# Reading a Helical Interface on YgaV

Our target is the putative HTH-type transcriptional regulator YgaV from Desulfuromonadia, possibly just one domain of it. Proteins of this class typically use a helix-turn-helix to bind DNA.

Target sequence: MTVEMPNEAVFRQQALILRILGHPVRLRIVAGLSGRCSCVKEIWECLGLPQAVVSQHLKVMKDNGILEARRDGTRVCYSLRNPQLAEMVKLLPLDR

Starting binder, 83 residues: GLEEKKERLRELAERLTTPEELKRTFKEAADLMVEIAYERGKMDSGALTRLLAFAYFYLQVIRGKADENIVEAAKFYIEEFIQ

How does this binder sit? Two of its helices do the touching. On helix 2, F26 rests against the target's L91, D31 forms a salt bridge with R96, V34 meets P93, and Y38 hydrogen-bonds to the backbone of L94. Helix 3 brings a mostly greasy face. L48 sits among G22, H23, P24, L27 and L94; L51 and A55 meet L92; L52 reaches L21, L27, M88 and L92. Further along, Y56 covers Q14 and M88, F57 touches F11, Y58 meets L91, L59 lies on Q84, and R63 pairs with E87 while resting on Q84.

Everything here, structures and outcomes alike, is computed: a structure prediction model's view of the interface is used to infer what each swap does, and nothing was measured. Whether any of these designs really binds is unknown.

## Helix 2 beside R96

What happens if the acid at position 35 gets shorter while a distant aromatic becomes a lysine? The variant makes two swaps, E to D at position 35 and Y to K at position 77. E35, on helix 2, has only slight contact with the target's R96, and Y77, on helix 4, has no lasting contact with the target. The variant ranks better than the start and becomes the baseline, carrying D35 and K77. D35 now forms a salt bridge with R96, and the binder's Y38 also settles against that arginine. Opposite charges meeting is a likely reason, but the swaps came together, so K77's share stays open.

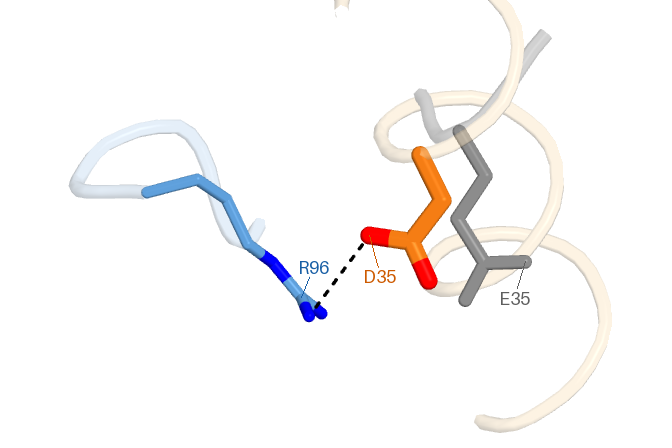
Close-up of E35D, with the old side chain in gray, the new one in orange and the target's R96 in blue. Dashes in these pictures mark polar contacts in a single prediction; only those that persist from model to model count as bonds in the text.

## Position 55 on helix 3

A55 now touches the target's M88, L91 and L92, all hydrophobic. Would a bigger hydrophobic residue use that patch more fully? Take A to L at position 55. The modelled interaction gets far weaker, and the baseline stays. The model no longer settles on a placement for the binder, so there are no new contacts to read. The extra bulk probably doesn't fit between the two surfaces.

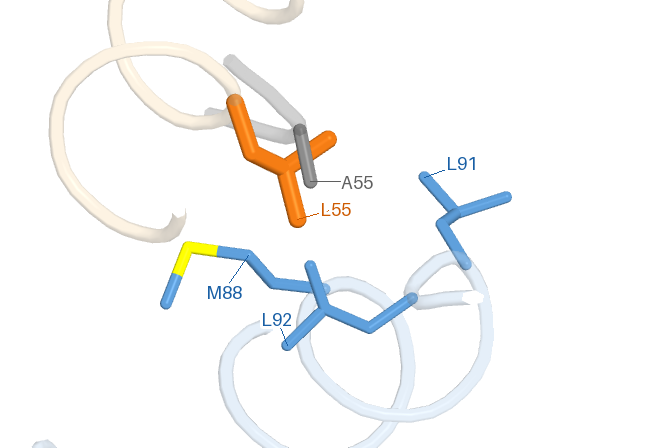
Close-up of A55L, with the target's M88, L91 and L92.

What if the added side chain is flat and aromatic instead? The next variant swaps A to F at position 55, replacing the same small residue against M88, L91 and L92. In silico it underperforms the baseline by a wide margin, and the baseline is kept. Again the prediction offers no dependable arrangement. Phenylalanine is much larger than alanine, so size is again the plausible problem.

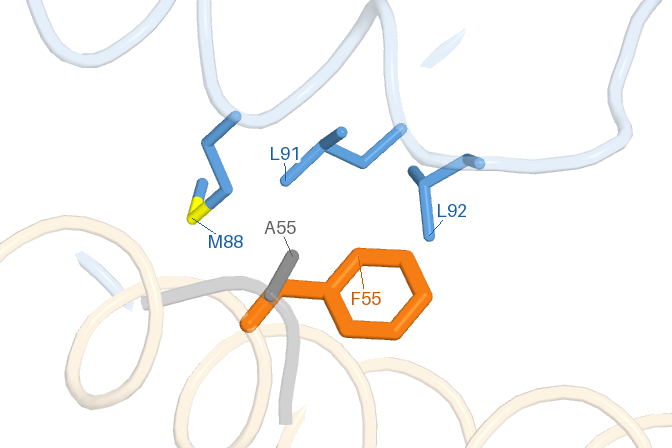
Close-up of A55F, with the target's M88, L91 and L92.

And a more modest step? Here A becomes V at position 55, facing the same three target residues. The variant ranks worse, though not as drastically as leucine or phenylalanine, and is not carried forward. V55 keeps M88 and L91 but loses L92, even as the binder's D31 gains contact with P93 and V34 with L94. Even a little added bulk seems to cost something here.

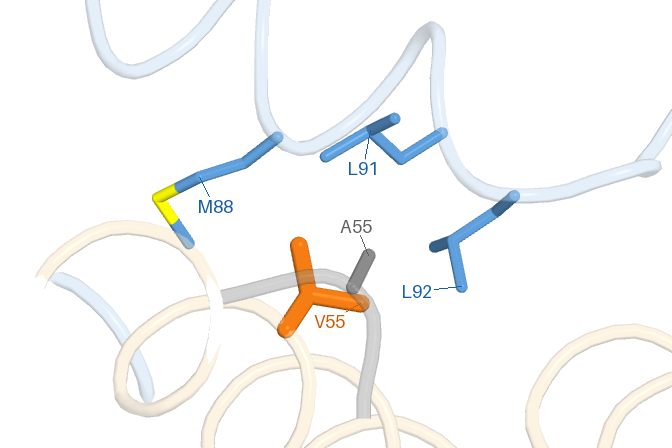
Close-up of A55V, with the target's M88, L91 and L92.

## Between the target's tail and the far end of helix 3

Back on helix 2, can a positive charge work close to a target arginine? The swap is Y to R at position 38. Y38 hydrogen-bonds to the backbone of L94 and lies against R96. The modelled interface improves, and R38 joins the baseline. Its side chain now hydrogen-bonds to the backbone of both L94 and R96, while the backbone of the binder's D31 gains a hydrogen bond to R96. R38 does sit near R96's like charge, which should be unfavorable; the added hydrogen bonding may more than make up for it.

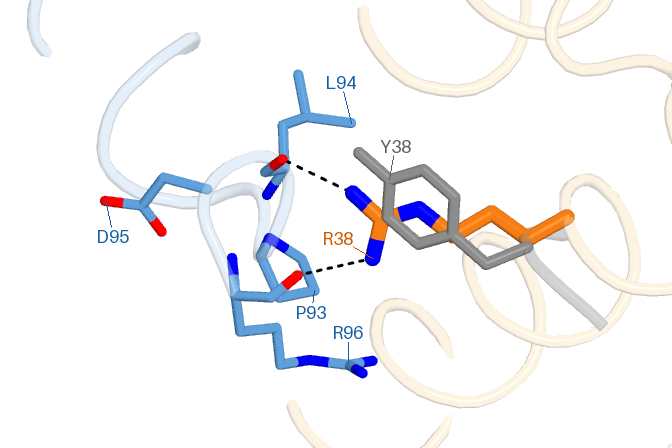
Close-up of Y38R, with the target's P93, L94, D95 and R96.

How much does helix 3 rely on the exact shape and size of its leucines? This variant combines L to I at position 51 with L to A at position 59. L51 touches L92; L59 covers Q84, E87, M88 and L91. The pair is predicted to impair binding, and the baseline is unchanged. I51 still meets L92, but A59 has no lasting contact. Nearby, L52 and A55 let go of M88, and R63 trades its salt bridge with E87 for contact with Q84. V34 and R38 gain contact with L94 and R96 respectively. The lost bulk at 59 is the likelier culprit, though the two swaps were never separated.

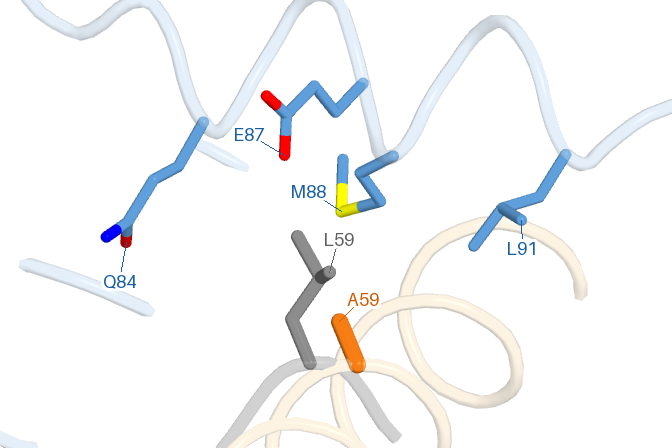
Close-up of L59A, with the target's Q84, E87, M88 and L91.

Could a smaller, ring-shaped side chain do the job of R38? Try R to H at position 38, where the arginine hydrogen-bonds to the backbone of L94 and R96. The variant ranks worse, so R38 stays. H38 manages only a glancing contact with R96, and the binder's T49 loses its contact with R19. Histidine is shorter than arginine, and the loss of both hydrogen bonds fits the result.

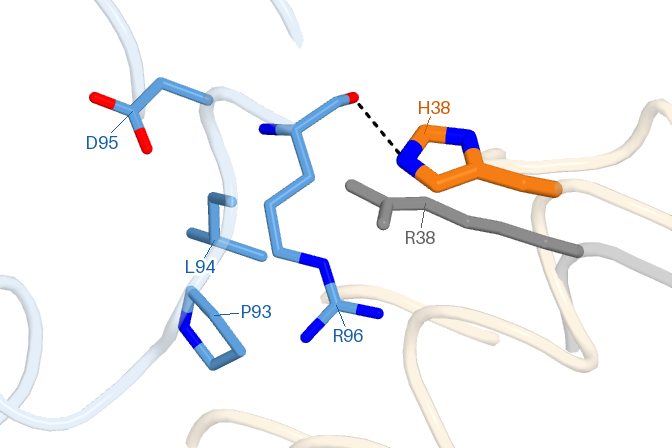
Close-up of R38H, with the target's P93, L94, D95 and R96.

## The inward face of helix 3

What does a large polar-tipped ring do in place of L51? The variant pairs L to Y at position 51 with E to K at position 72. L51 lies on the target's L92, whereas E72, on helix 4, makes no lasting contact. The modelled interface deteriorates badly, and neither swap is kept. No trustworthy placement emerges for either new residue. Tyrosine's size and hydroxyl may suit the spot beside L92 poorly, but the lysine came along too, so the blame can't be assigned.

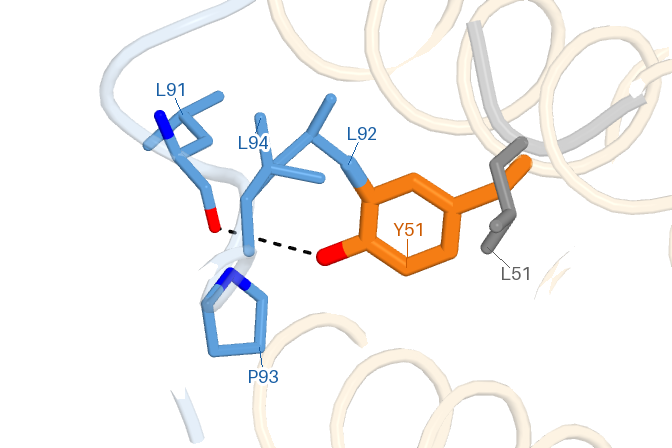
Close-up of L51Y, with the target's L91, L92, P93 and L94.

Return to position 55, where the alanine now touches M88 and L92. Does a polar side chain fare any differently there? The swap is A to Q. It ranks far below the baseline, which stands. The model can't place the variant reliably. Glutamine is both larger than alanine and polar, and either trait could hurt against hydrophobic neighbors.

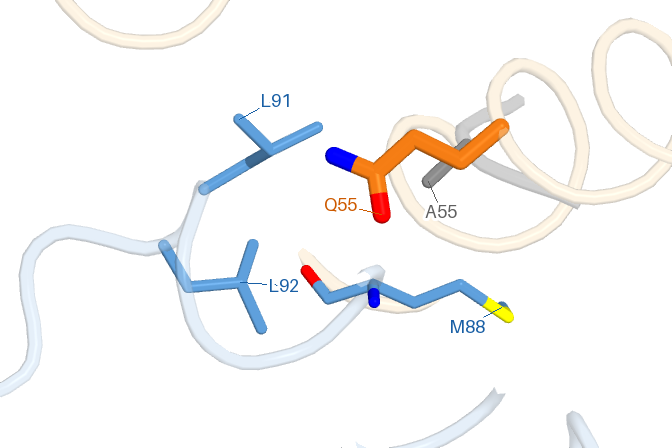
Close-up of A55Q, with the target's M88, L91 and L92.

Next door, L52 reaches into L21, L27, M88 and L92. Can an aromatic ring fill the same space? Swap L to F at position 52. The modelled interaction becomes much weaker, and L52 remains. Yet F52 is hardly idle: it touches L27, M88, V89, L92 and L94, though it gives up L21. Elsewhere, S45 loses its hydrogen bond to the backbone of G22, and T49 loses R19. The ring may be the wrong shape for this pocket, disturbing its surroundings even as it finds partners.

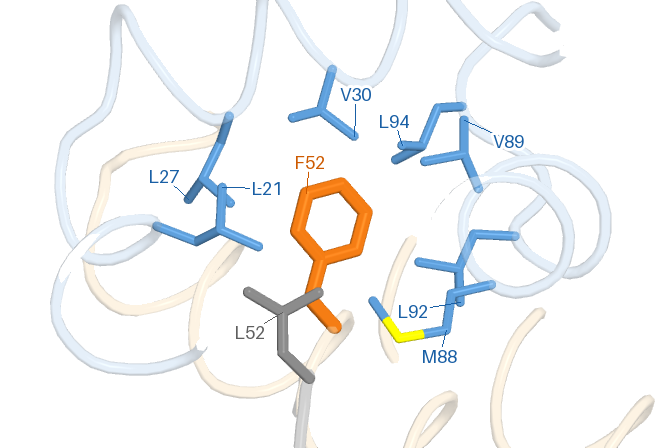
Close-up of L52F, with the target's L21, L27, V30, M88, V89, L92 and L94.

What about a residue that hardly takes part? A53 makes only light contact with the target's L18, and the variant swaps A to E there. It is predicted to impair binding severely, so the alanine stays. The binder's position is no longer resolved with any certainty. A long, charged side chain beside a leucine is a plausible cause: a small contact doesn't mean there is spare room.

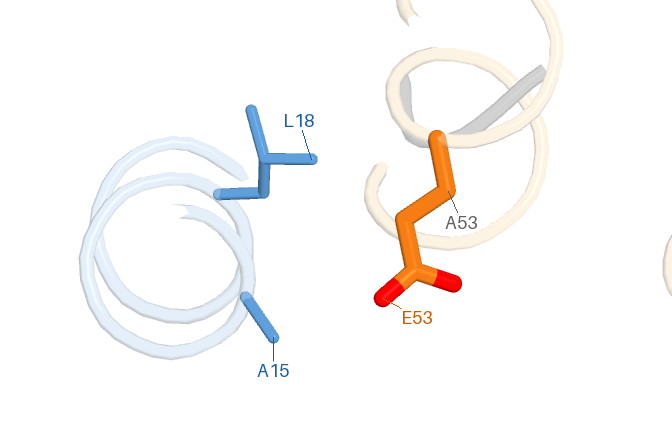
Close-up of A53E, laid onto the earlier design's pose, with the target's A15 and L18.

## The rim and core of helix 3

R63 forms a salt bridge with the target's E87. What is that charge pair worth? Swap R to N at position 63. The ranking hardly moves, and with no clear gain the baseline keeps its arginine. N63 only grazes Q84, and the salt bridge is gone. In the model, then, this pairing seems to add little, perhaps because it lies at the edge of the contact area.

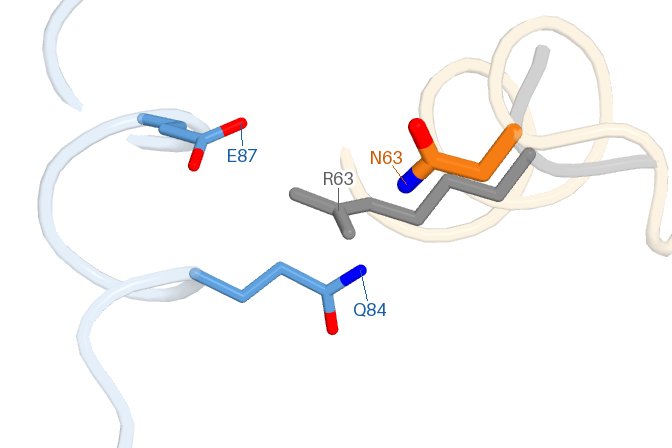
Close-up of R63N, with the target's Q84 and E87.

Y58 rests against L91. Does a larger aromatic ring hold that leucine better? The variant swaps Y to W at position 58. In silico it falls far short of the baseline, and Y58 is kept. W58 still touches L91, just as the tyrosine did, so the listed contacts don't explain the drop.

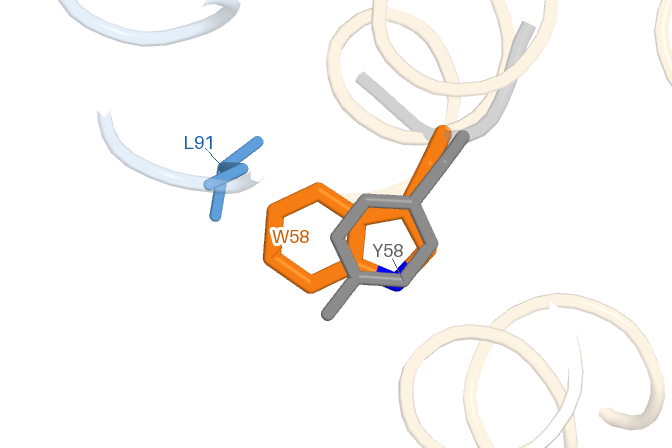
Close-up of Y58W, with the target's L91.

If phenylalanine is one way to alter position 52, what does trimming the side chain do? Here L becomes A, facing L21, L27, M88 and L92. The modelled interface deteriorates sharply, and the leucine stays. The model loses a dependable placement. Alanine is probably too small to fill the space among those hydrophobic residues.

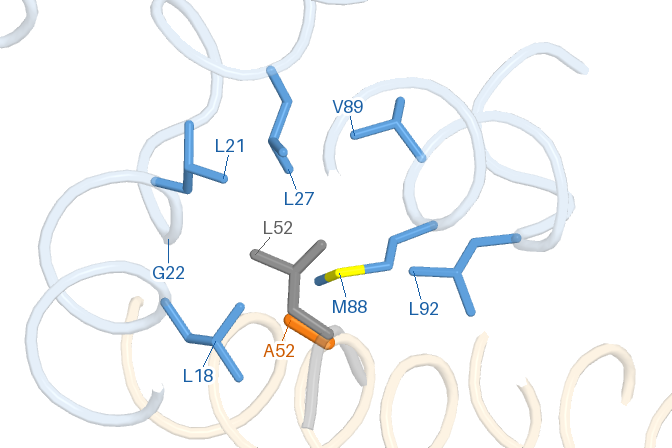
Close-up of L52A, laid onto the earlier design's pose, with the target's L18, L21, G22, L27, M88, V89 and L92.

The baseline has gained R38 since leucine was first tried at position 55. Does that change the answer? The swap is again A to L, with the alanine touching M88 and L92. The variant still ranks far worse, and A55 survives. Once more there is no reliable placement, which fits the idea that the bulk itself is the trouble.

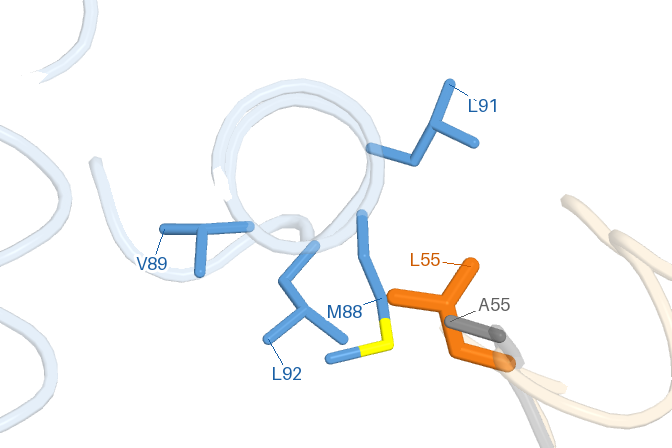
Close-up of A55L, with the target's M88, V89, L91 and L92.

Can position 51 carry a negative charge? This variant swaps L to D, replacing a residue that lies on L92. Its modelled interaction is far weaker, so it is not adopted. The prediction gives no settled arrangement. Placing a charge against a leucine, with hydrophobic contact given up, is a likely reason.

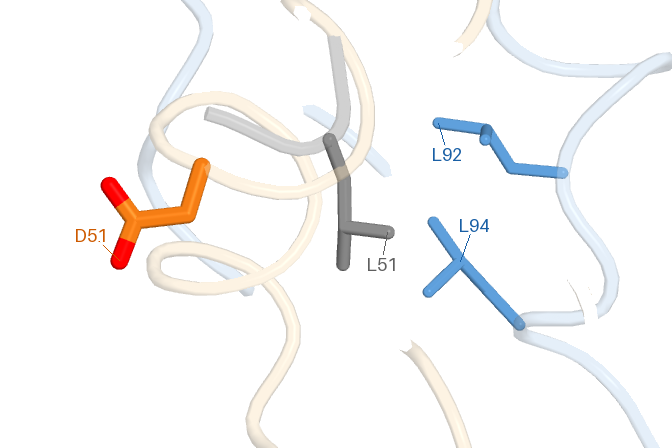
Close-up of L51D, laid onto the earlier design's pose, with the target's L92 and L94.

Is the same true at position 48? L48 touches G22, H23, P24, L27 and L94, and the swap is L to E. The variant underperforms by a large margin, leaving the leucine in place. E48 stays near G22, P24 and L27 and even hydrogen-bonds to the backbone of H23, but contact with L94 is lost, as is L59's with E87. One new hydrogen bond apparently can't repay placing a charge in mostly hydrophobic surroundings.

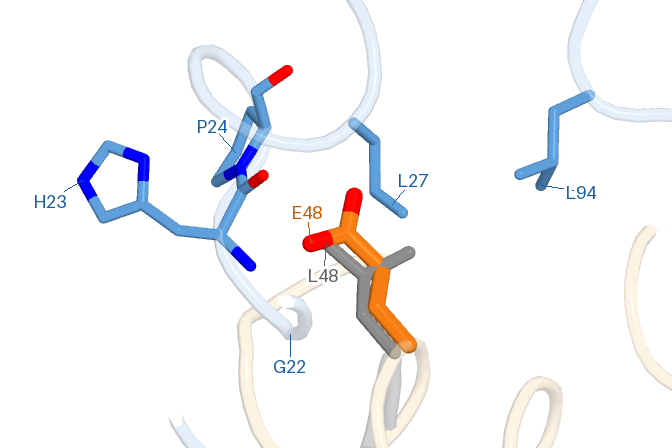
Close-up of L48E, with the target's G22, H23, P24, L27 and L94.

Might a long but flexible side chain slip in at position 55? Swap A to M, over M88 and L92. Binding is predicted to be much poorer, and the alanine holds its place. No firm placement is found. Flexibility doesn't appear to rescue the added size.

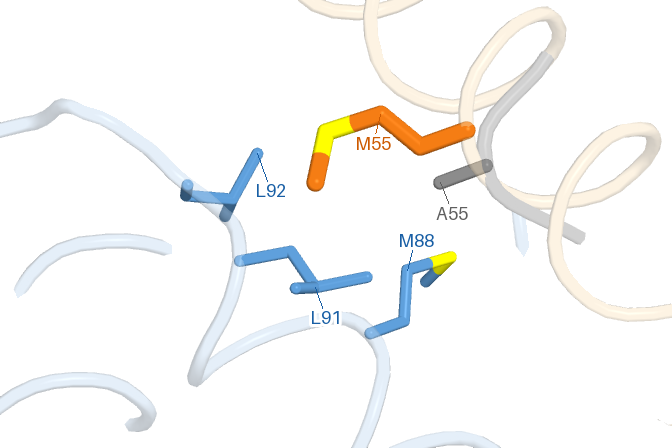
Close-up of A55M, with the target's M88, L91 and L92.

Finally, Y56 touches Q14, L18 and M88. What does a broader aromatic do there? The variant swaps Y to W at position 56. It outperforms the baseline in silico, and W56 is carried forward. The tryptophan keeps Q14 and M88, drops L18 and adds Q84. A55 regains L91 and R63 gains Q84, although S45 loses its hydrogen bond to the backbone of G22. A larger aromatic surface across this mixed patch may explain the gain.

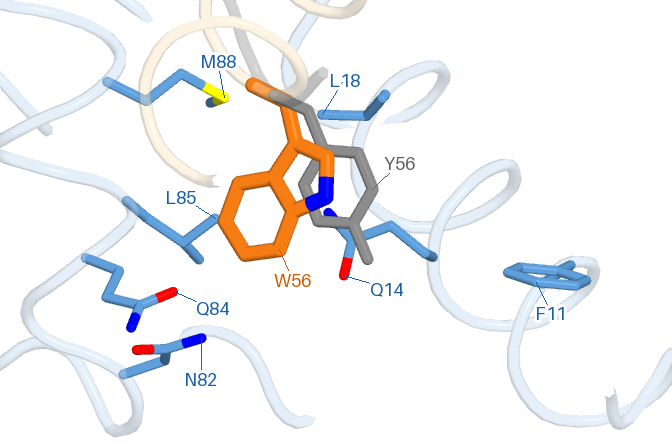
Close-up of Y56W, with the target's F11, Q14, L18, N82, Q84, L85 and M88.

The overall best is therefore the design carrying D35, R38, W56 and K77. It ranks far better than the start, and its computed interface is a confident one.

Final sequence: GLEEKKERLRELAERLTTPEELKRTFKEAADLMVDIARERGKMDSGALTRLLAFAWFYLQVIRGKADENIVEAAKFKIEEFIQ

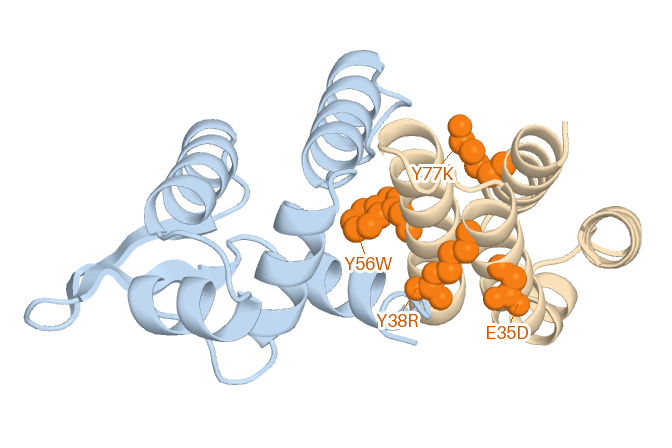
The whole final complex, with the target in pale blue, the binder in pale orange and the side chains that differ from the start shown as orange spheres.

## What this target wants from a binder

The predictions favor a close-fitting hydrophobic face on helix 3. Leucine is preferred at position 52 over both a smaller and an aromatic residue, and at 48 and 51 over an acid. Leucine at 59 also looks useful, though its removal was tested only alongside a swap at 51.

Position 55 calls for alanine: every larger residue tried there ranks worse, valine least severely. Position 53 also favors alanine over glutamate. Aromatics need individual judgment, since tryptophan helps at 56 but hurts at 58, where tyrosine is preferred.

Around the target's R96, the modelled contacts favor acids at 31 and 35, although the gain at 35 arrived together with K77. At 38, arginine ranks above both tyrosine and histidine, apparently by hydrogen-bonding to the target's backbone. The salt bridge from R63 looks optional.

What should a designer avoid? Chiefly, extra bulk where the helices sit close, and charge set against the target's leucines. A new contact, or even a new hydrogen bond, is no guarantee of a better predicted interface.